# Nanobody design against a streptococcal DUF3850 domain-containing protein

Target sequence: MKKHDLKCHPQYFEAIKNGLKTFECRYNDRGFQVGDQLILREYDSQLGYSGRVLTKTVTYILSDFIGLTDNFVILSLDENSRK

Starting nanobody, numbered sequentially rather than by an antibody scheme: EVQLLESGGGLVQPGGSLRLSCAASGRTEGIYLMAWFRQAPGKERELVSEIDDDGSTDYADSVKGRFTISRDNSKNTLYLQMNSLKPEDTAVYYCNAIGERSSGDSAYWGQGTLVTVSS

Predicted complex (target, then binder):
Amino acid sequence: MKKHDLKCHPQYFEAIKNGLKTFECRYNDRGFQVGDQLILREYDSQLGYSGRVLTKTVTYILSDFIGLTDNFVILSLDENSRK
Amino acid sequence: EVQLLESGGGLVQPGGSLRLSCAASGRTEGIYLMAWFRQAPGKERELVSEIDDDGSTDYADSVKGRFTISRDNSKNTLYLQMNSLKPEDTAVYYCNAIGERSSGDSAYWGQGTLVTVSS
């Protein structure tokens, strides 16, 4: 499966880390597939990379949905349910 | 802690080649991805290429076909072979590594090595 290295703004990074945000909405320029991994690097346009990273597995892809702009997809992410 | 030390930067003419090296030392267990980033003056640091622990590679569109990332696990060393260099490749190149830690994954950075492509 492929790994996709992506910038993630601090607000969204924190929500994903805390389990509040379990999805990503992205322009599908990468050919995302179920089972691929997202490497989410916390990045701020003024401060740069913080060094925090989250790695998530894509579990479902919503595409070609009437409410989405063309070529955008919603990627469901695995949940870190423990521990 | 992981320490990353880059080398191999320098001045080269357009069309030339350079090979960058990055030696990793310290607590290198748990590293599952290594990468090269670069930062040109006045620009954001950008991903150039990466290689994971099973050997899969990826490249920025701007360097595909010209740059090759590789690593030697016996030496804990990451390489970037840069061919057909252009003035727009001028930047400080940074080695990066991501490793698993008990408090969550962390990325580590080297100090950078300057590559200047100029006639």

All structures and binding outcomes here were computed, not measured.

## Round 1: aspartate 105 to serine, serine 106 to lysine, alanine 107 to isoleucine

In the nanobody's CDR3, Asp105 packed on target Val53 and Ser106 grazed target Gly51. Ala107 lay against that glycine, hydrogen-bonded backbone to backbone. The mutations probably left the binder holding the target far less tightly. No reliable pose emerged, but a branched residue at 107 may have crowded the backbone pairing.

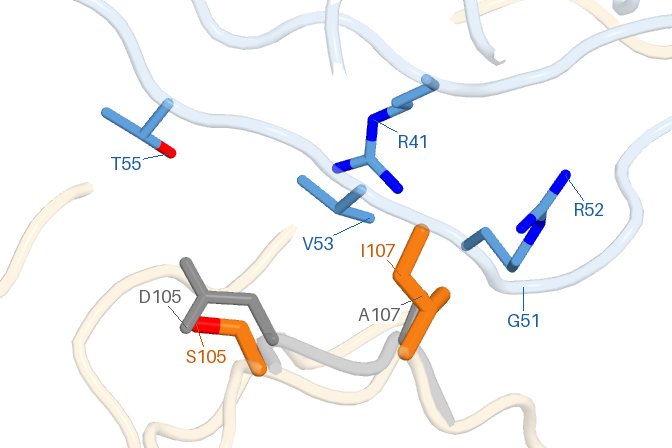
Ser105 and Ile107 overlaid on the earlier pose near target Gly51 and Val53, with old side chains gray, new ones orange and target residues blue. Here and below, any dashes link polar atoms that lie close in one sampled model; the discussion ignores those that don't recur across predictions.

## Round 2: serine 56 to glutamate, serine 102 to aspartate, serine 106 to leucine

Ser56 (CDR2) and Ser102 (CDR3) had no steady target contact, while Ser106 brushed target Gly51. The mutant showed enhanced predicted binding and became the incumbent. Leu106 lightly touched target Gly51 and Arg52, and both acidic residues stayed clear. These contacts did little to explain the gain.

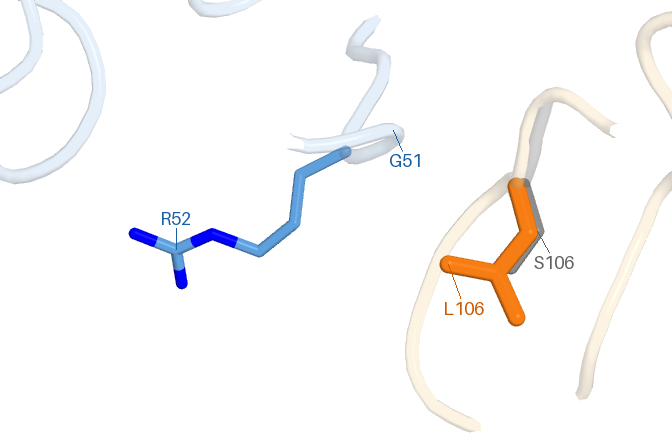
Serine 106 to leucine, beside target Gly51 and Arg52.

## Round 3: leucine 33 to phenylalanine, aspartate 54 to phenylalanine, alanine 107 to isoleucine

Leu33 (CDR1) skimmed target Asp5, Ile39 and Arg41, Asp54 (CDR2) grazed target Lys3, and Ala107 paired with target Gly51. Predicted binding came out much weaker than for the incumbent. The complex could not be placed reliably. Ile107 was again a suspect, though either new ring might also have been too bulky.

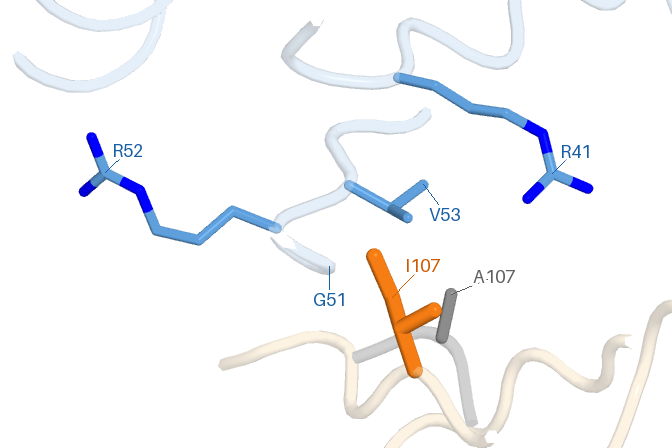
Alanine 107 to isoleucine, overlaid on the earlier pose near target Gly51 and Arg52.

## Round 4: alanine 35 to aspartate, asparagine 96 to glutamine, isoleucine 98 to tyrosine

All three nanobody residues met target Arg41: Ala35 (CDR1) marginally, Asn96 (CDR3) by a hydrogen bond, and Ile98 (CDR3) by packing, which extended to target Val53. The computed binding verdict was sharply worse. The pose was uncertain, and three larger side chains may have overfilled the space around the arginine.

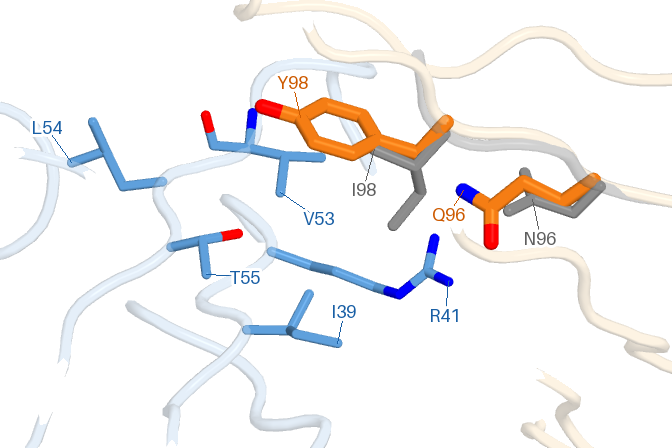
Gln96 and Tyr98 overlaid on the earlier pose near target Arg41 and Val53.

## Round 5: tyrosine 32 to phenylalanine, glutamate 100 to phenylalanine, aspartate 105 to glycine

Tyr32 (CDR1) hydrogen-bonded to target Thr55, and Glu100 (CDR3) formed a salt bridge with target Lys83. Asp105 packed on target Val53, with which it now shared a backbone hydrogen bond. The modelled complex seemed far more loosely bound.

Phe32 packed on target Lys3, Phe100 on target Arg82 and Lys83, and Leu33 on target Ile39. Gly105 only skimmed target Arg52 and Val53. The added packing apparently could not replace the lost polar bonds.

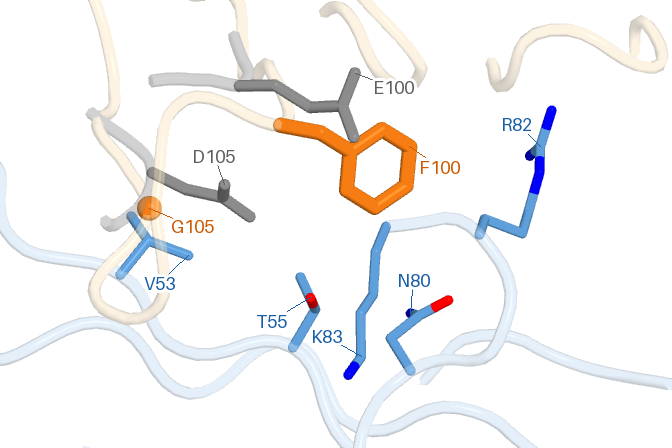
Gly105 and Phe100 with target Val53, Arg82 and Lys83.

## Round 6: alanine 35 to glutamate, isoleucine 98 to arginine, leucine 106 to isoleucine

Ala35 grazed target Arg41, Ile98 rested on target Arg41 and Val53, and Leu106 brushed target Gly51 and Arg52. Predicted affinity fell steeply. No dependable pose was found. Arg98 would have brought a positive charge up to the target's arginine, a plausible source of repulsion.

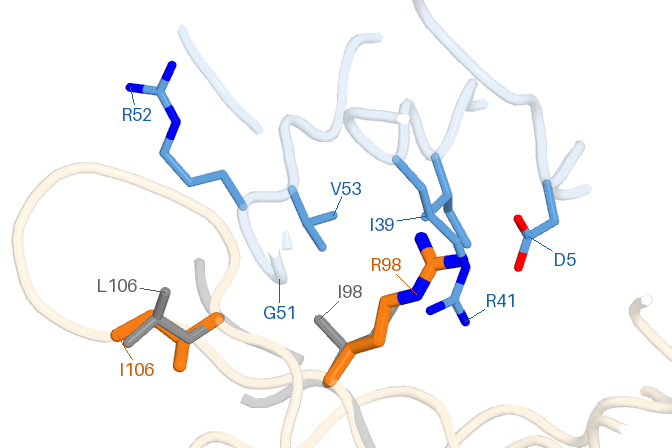
Arg98 and Ile106 overlaid on the earlier pose near target Arg41, Gly51 and Val53.

## Round 7: leucine 33 to arginine, aspartate 54 to threonine, serine 103 to asparagine

Leu33 lightly touched target Asp5, Ile39 and Arg41, and Asp54 grazed target Lys3. The backbone of Ser103 (CDR3) hydrogen-bonded to target Lys17. These mutations probably loosened binding greatly. The placement was unresolved, but adding a positive charge and removing a negative one may have suited this basic patch poorly.

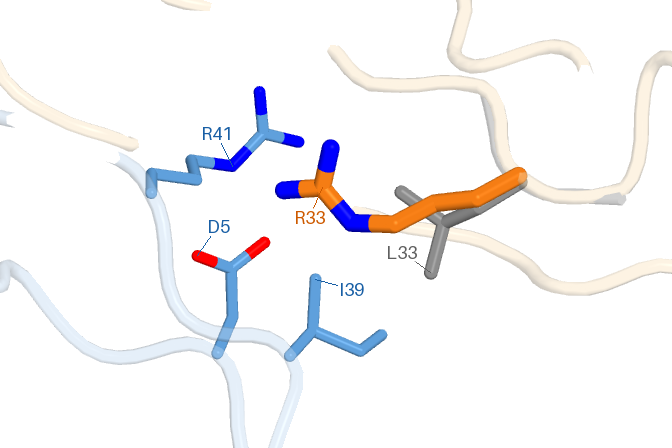
Leucine 33 to arginine, overlaid on the earlier pose near target Asp5, Ile39 and Arg41.

## Round 8: glutamate 56 to asparagine, isoleucine 98 to valine, aspartate 105 to tyrosine

Glu56 had no steady partner, whereas Ile98 packed on target Arg41 and Val53, and Asp105 lay along that valine. The mutant's predicted binding was greatly diminished. With no trustworthy pose, the cause stayed open, although the shorter Val98 may have filled its space less well.

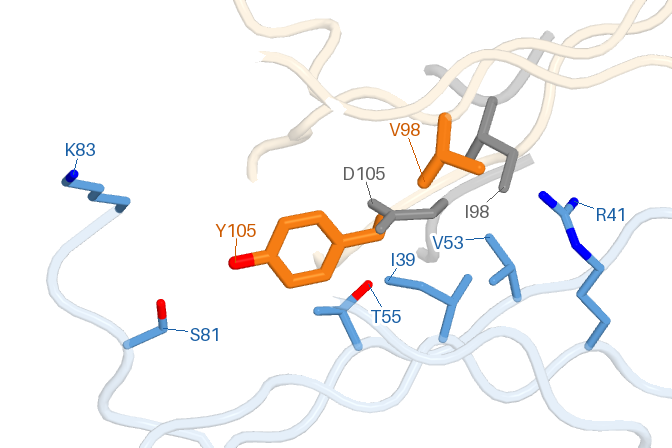
Val98 and Tyr105 with target Arg41, Val53 and Thr55.

## Round 9: glutamate 56 to isoleucine, asparagine 96 to glutamate, glutamate 100 to glutamine

Glu56 stood clear of the target, Asn96 hydrogen-bonded to target Arg41, and Glu100 paired with target Lys83. Computed binding came out far below the incumbent's. The model settled on no clear arrangement. Neutral Gln100 could not have kept the salt bridge, and Glu96, despite complementing the arginine's charge, may have fitted poorly.

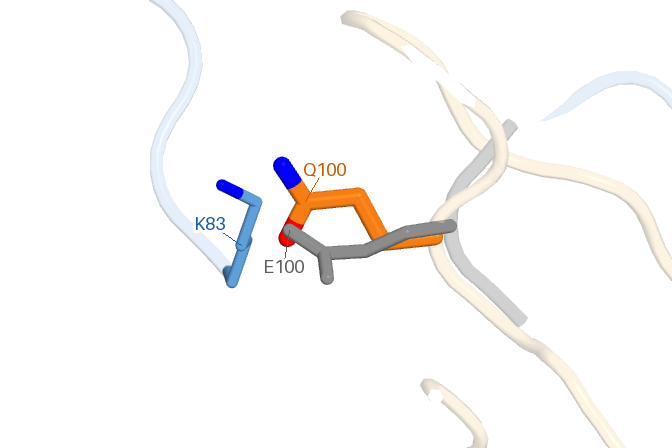
Glutamate 100 to glutamine, overlaid on the earlier pose near target Lys83.

## Round 10: tyrosine 32 to alanine, glutamate 50 to asparagine, isoleucine 98 to glutamine

Tyr32 bonded to target Thr55, and Ile98 covered target Arg41 and Val53. Glu50 (CDR2) packed against target Asp5 despite their like charges. The verdict on predicted binding was much worse, and the pose was unreliable. Any relief of repulsion at 50 was perhaps outweighed by losing the tyrosine's hydrogen bond and the isoleucine's nonpolar surface.

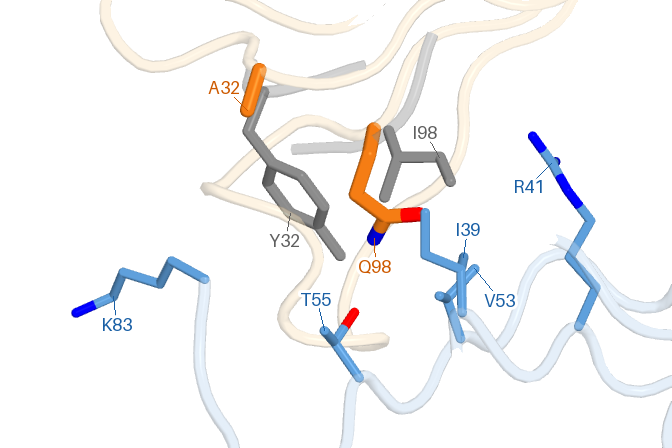
Gln98 and Ala32 overlaid on the earlier pose near target Arg41, Val53 and Thr55.

## Round 11: glutamate 29 to aspartate, arginine 101 to glycine, glycine 104 to valine

Glu29 (CDR1), Arg101 and Gly104 (both CDR3) all lacked steady target contacts. The modelled complex seemed far more tightly bound, and this design became the incumbent.

Val104 packed between the target's helical Phe13 and Lys17 and its strand residues Arg52 and Leu54. Leu33 also gained packing on target Ile39, while Asp29 and Gly101 stayed clear. Valine suited a patch of nonpolar side chains and the hydrocarbon stems of basic ones. It was the likeliest contributor, although removing Arg101 near a basic surface may also have helped.

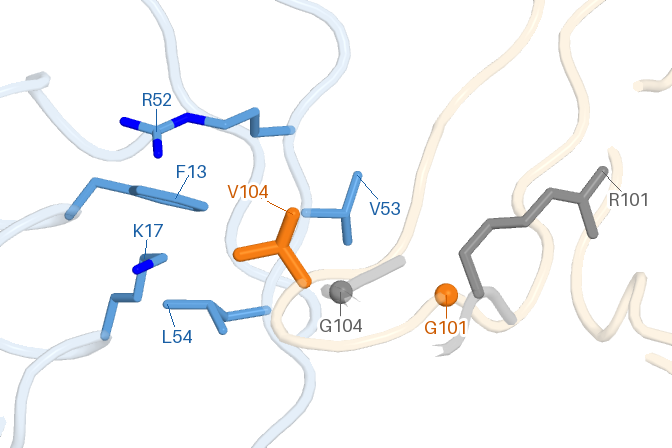
Val104 and Gly101 with target Phe13, Lys17, Arg52 and Leu54.

## Round 12: aspartate 54 to asparagine, asparagine 96 to lysine, alanine 107 to valine

Asp54 brushed target Lys3, Asn96 bonded to target Arg41, and Ala107 sat against target Gly51. Expected affinity dropped sharply, with no credible pose. Lys96 may have repelled the arginine, and Val107 may have crowded the glycine, as suspected for isoleucine.

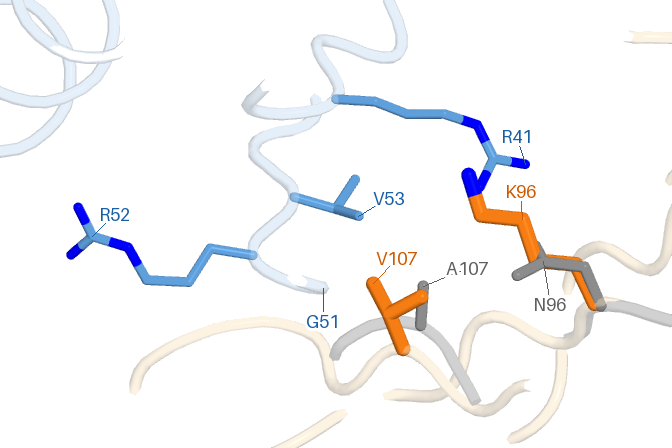
Val107 and Lys96 overlaid on the earlier pose near target Arg41 and Gly51.

## Round 13: aspartate 52 to tyrosine, asparagine 96 to glycine, serine 103 to arginine

Asp52 (CDR2) formed a salt bridge with target Lys3, Asn96 bonded to target Arg41, and Ser103 now only skimmed target Lys17 and Leu54. The mutations probably left binding much weaker. Tyr52 packed on target Lys3 and Ile39, Gly96 lost contact, and Arg103 grazed target Leu54. Giving up two polar links likely cost more than the ring returned.

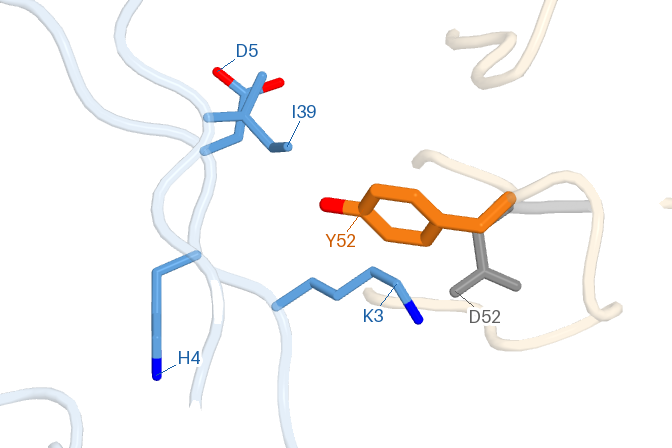
Aspartate 52 to tyrosine, beside target Lys3 and Ile39.

## Round 14: isoleucine 98 to tyrosine, serine 103 to aspartate, aspartate 105 to glutamine

Ile98 packed on target Arg41 and Val53, Ser103 brushed target Lys17 and Leu54, and Asp105 paired with the same valine. Predicted binding was heavily diminished in the mutant. As in round 4, a design carrying Tyr98 had no convincing pose, suggesting that the ring was too large.

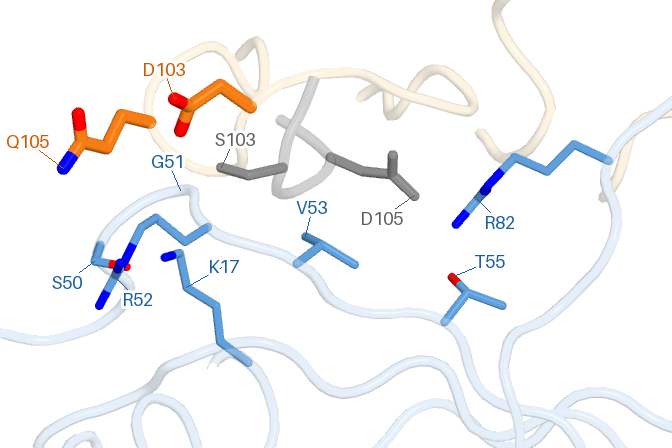
Gln105 and Asp103 overlaid on the earlier pose near target Lys17 and Val53.

## Round 15: valine 104 to leucine, aspartate 105 to leucine, leucine 106 to threonine

Val104 contacted target Phe13, Lys17, Arg52 and Leu54, Asp105 paired with target Val53, and Leu106 grazed target Gly51. Modelled binding came out weaker than for the incumbent.

Leu104 lost target Leu54, Leu105 kept the backbone bond and packing, and Thr106 skimmed target Gly51 and Val53. Tyr32 traded target Thr55 for Lys3, Gln37 and Ile39, and Leu33 lost its packing on that isoleucine. The altered CDR3 may have shifted the fit as far away as CDR1.

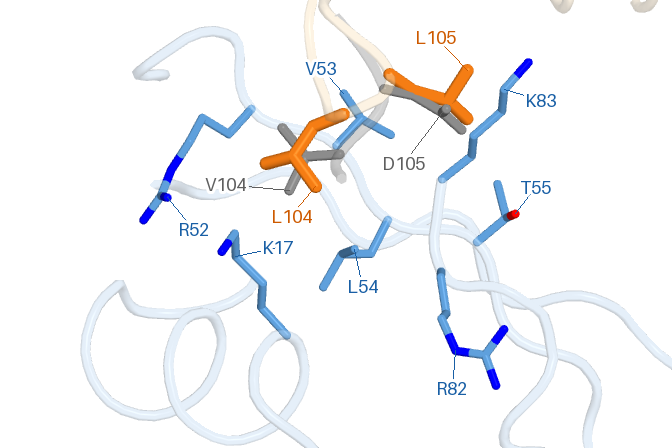
Leu104 and Leu105 with target Lys17, Arg52, Val53 and Leu54.

## Round 16: aspartate 29 to leucine, glutamate 50 to aspartate, isoleucine 98 to leucine

Asp29 had no steady partner, Glu50 abutted target Asp5, and Ile98 spanned target Arg41 and Val53. The computed verdict was far poorer binding.

Leu29 stayed clear, Asp50 formed a salt bridge with target Lys3, and framework Arg45 gained packing on target Tyr49. However, Leu98 lost target Arg41, and framework Glu44 lost its hydrogen bond to target Tyr43. Leu33 and Asp52 also lost packing, on target Ile39 and Lys3 respectively. These scattered losses apparently outweighed the better charge pairing.

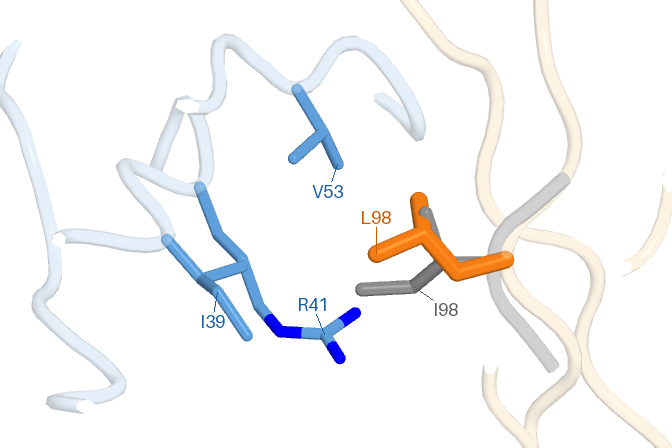
Isoleucine 98 to leucine, beside target Ile39, Arg41 and Val53.

## Round 17: isoleucine 98 to valine, valine 104 to leucine, aspartate 105 to tyrosine

Ile98 touched target Arg41 and Val53, Val104 filled the patch around target Phe13 and Leu54, and Asp105 paired with target Val53. The predicted complex seemed much looser.

Val98 lost target Arg41, and Leu104 again lost target Leu54. Tyr105 kept the pairing and added packing on target Thr55, while Tyr32 left target Thr55 and Arg82 for Lys3, Gln37 and Ile39. Exact shape at 98 and 104 seemed to matter beyond hydrophobicity.

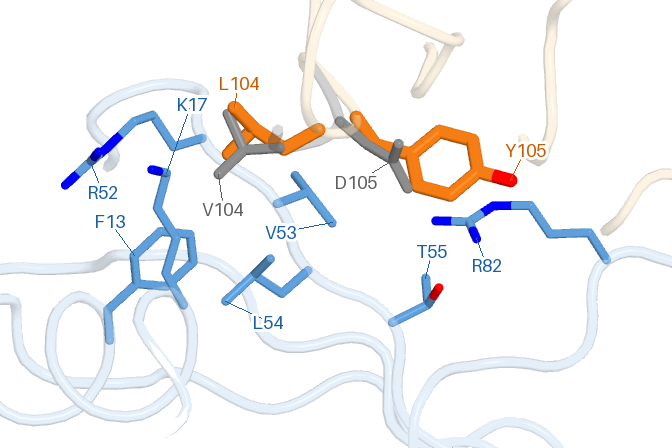
Leu104 and Tyr105 with target Phe13, Val53, Leu54 and Thr55.

## Round 18: leucine 33 to proline, aspartate 54 to tyrosine, aspartate 105 to glutamate

Leu33 packed on target Ile39, Asp54 grazed target Lys3, and Asp105 lay along target Val53. Predicted affinity worsened greatly.

Glu105 kept its hold and added hydrogen bonds to target Thr55 and a salt bridge with target Arg82, but Tyr32 lost both those partners. Pro33 lost contact, Tyr54 only brushed target Lys3, and the nanobody's Asp53 gained a salt bridge to that lysine. Glu105 may simply have displaced the tyrosine, or proline may have distorted CDR1.

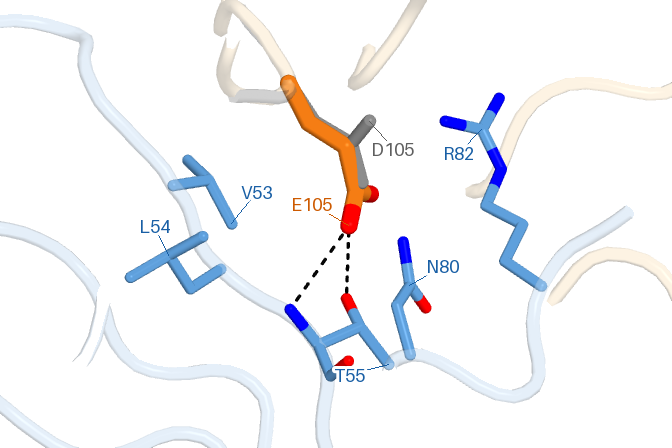
Aspartate 105 to glutamate, beside target Val53, Thr55 and Arg82.

## The final design and the target's preferences

The best design came from round 11, adding Asp29, Gly101 and Val104 to round 2's Glu56, Asp102 and Leu106. It had a confidently modelled interface and was predicted to bind far better than the start.

Final sequence: EVQLLESGGGLVQPGGSLRLSCAASGRTDGIYLMAWFRQAPGKERELVSEIDDDGETDYADSVKGRFTISRDNSKNTLYLQMNSLKPEDTAVYYCNAIGEGDSVDLAYWGQGTLVTVSS

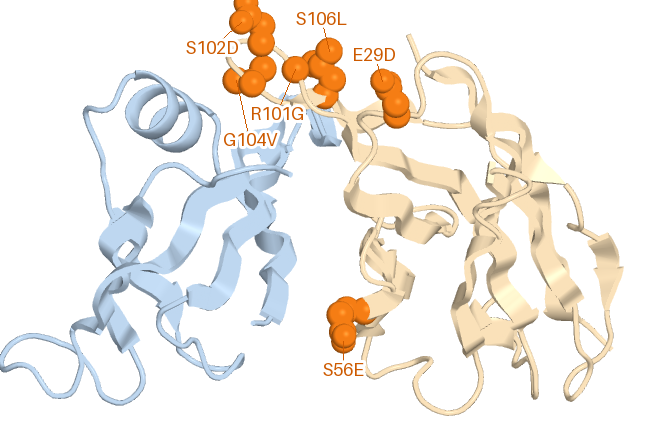
The final complex, with the target pale blue, the binder pale orange and side chains differing from the start as orange spheres.

The predictions favored a CDR3 running along the target's strand, with Asp105 and a small Ala107 bonding through their backbones to target Val53 and Gly51. They favored branched nonpolar residues of the right shape: Val104 against target Phe13, Lys17, Arg52 and Leu54, Ile98 over target Arg41 and Val53, and Leu33 on target Ile39.

Favored polar links joined the binder's Asn96 to target Arg41, Tyr32 to target Thr55, and Asp52 to target Lys3. The framework, never mutated, supplied the rest: aromatic Phe37 and Trp109 on target Tyr49, Leu47 on target Asp5, and acidic Glu44 with target Lys7 and Tyr43.

The predictions disfavored designs that enlarged binder position 107, replaced Asn96 or Ile98, put positive charge near target Arg41, or pulled Tyr32 off target Thr55. Because mutations always came in threes, none of these preferences was established for a single residue alone.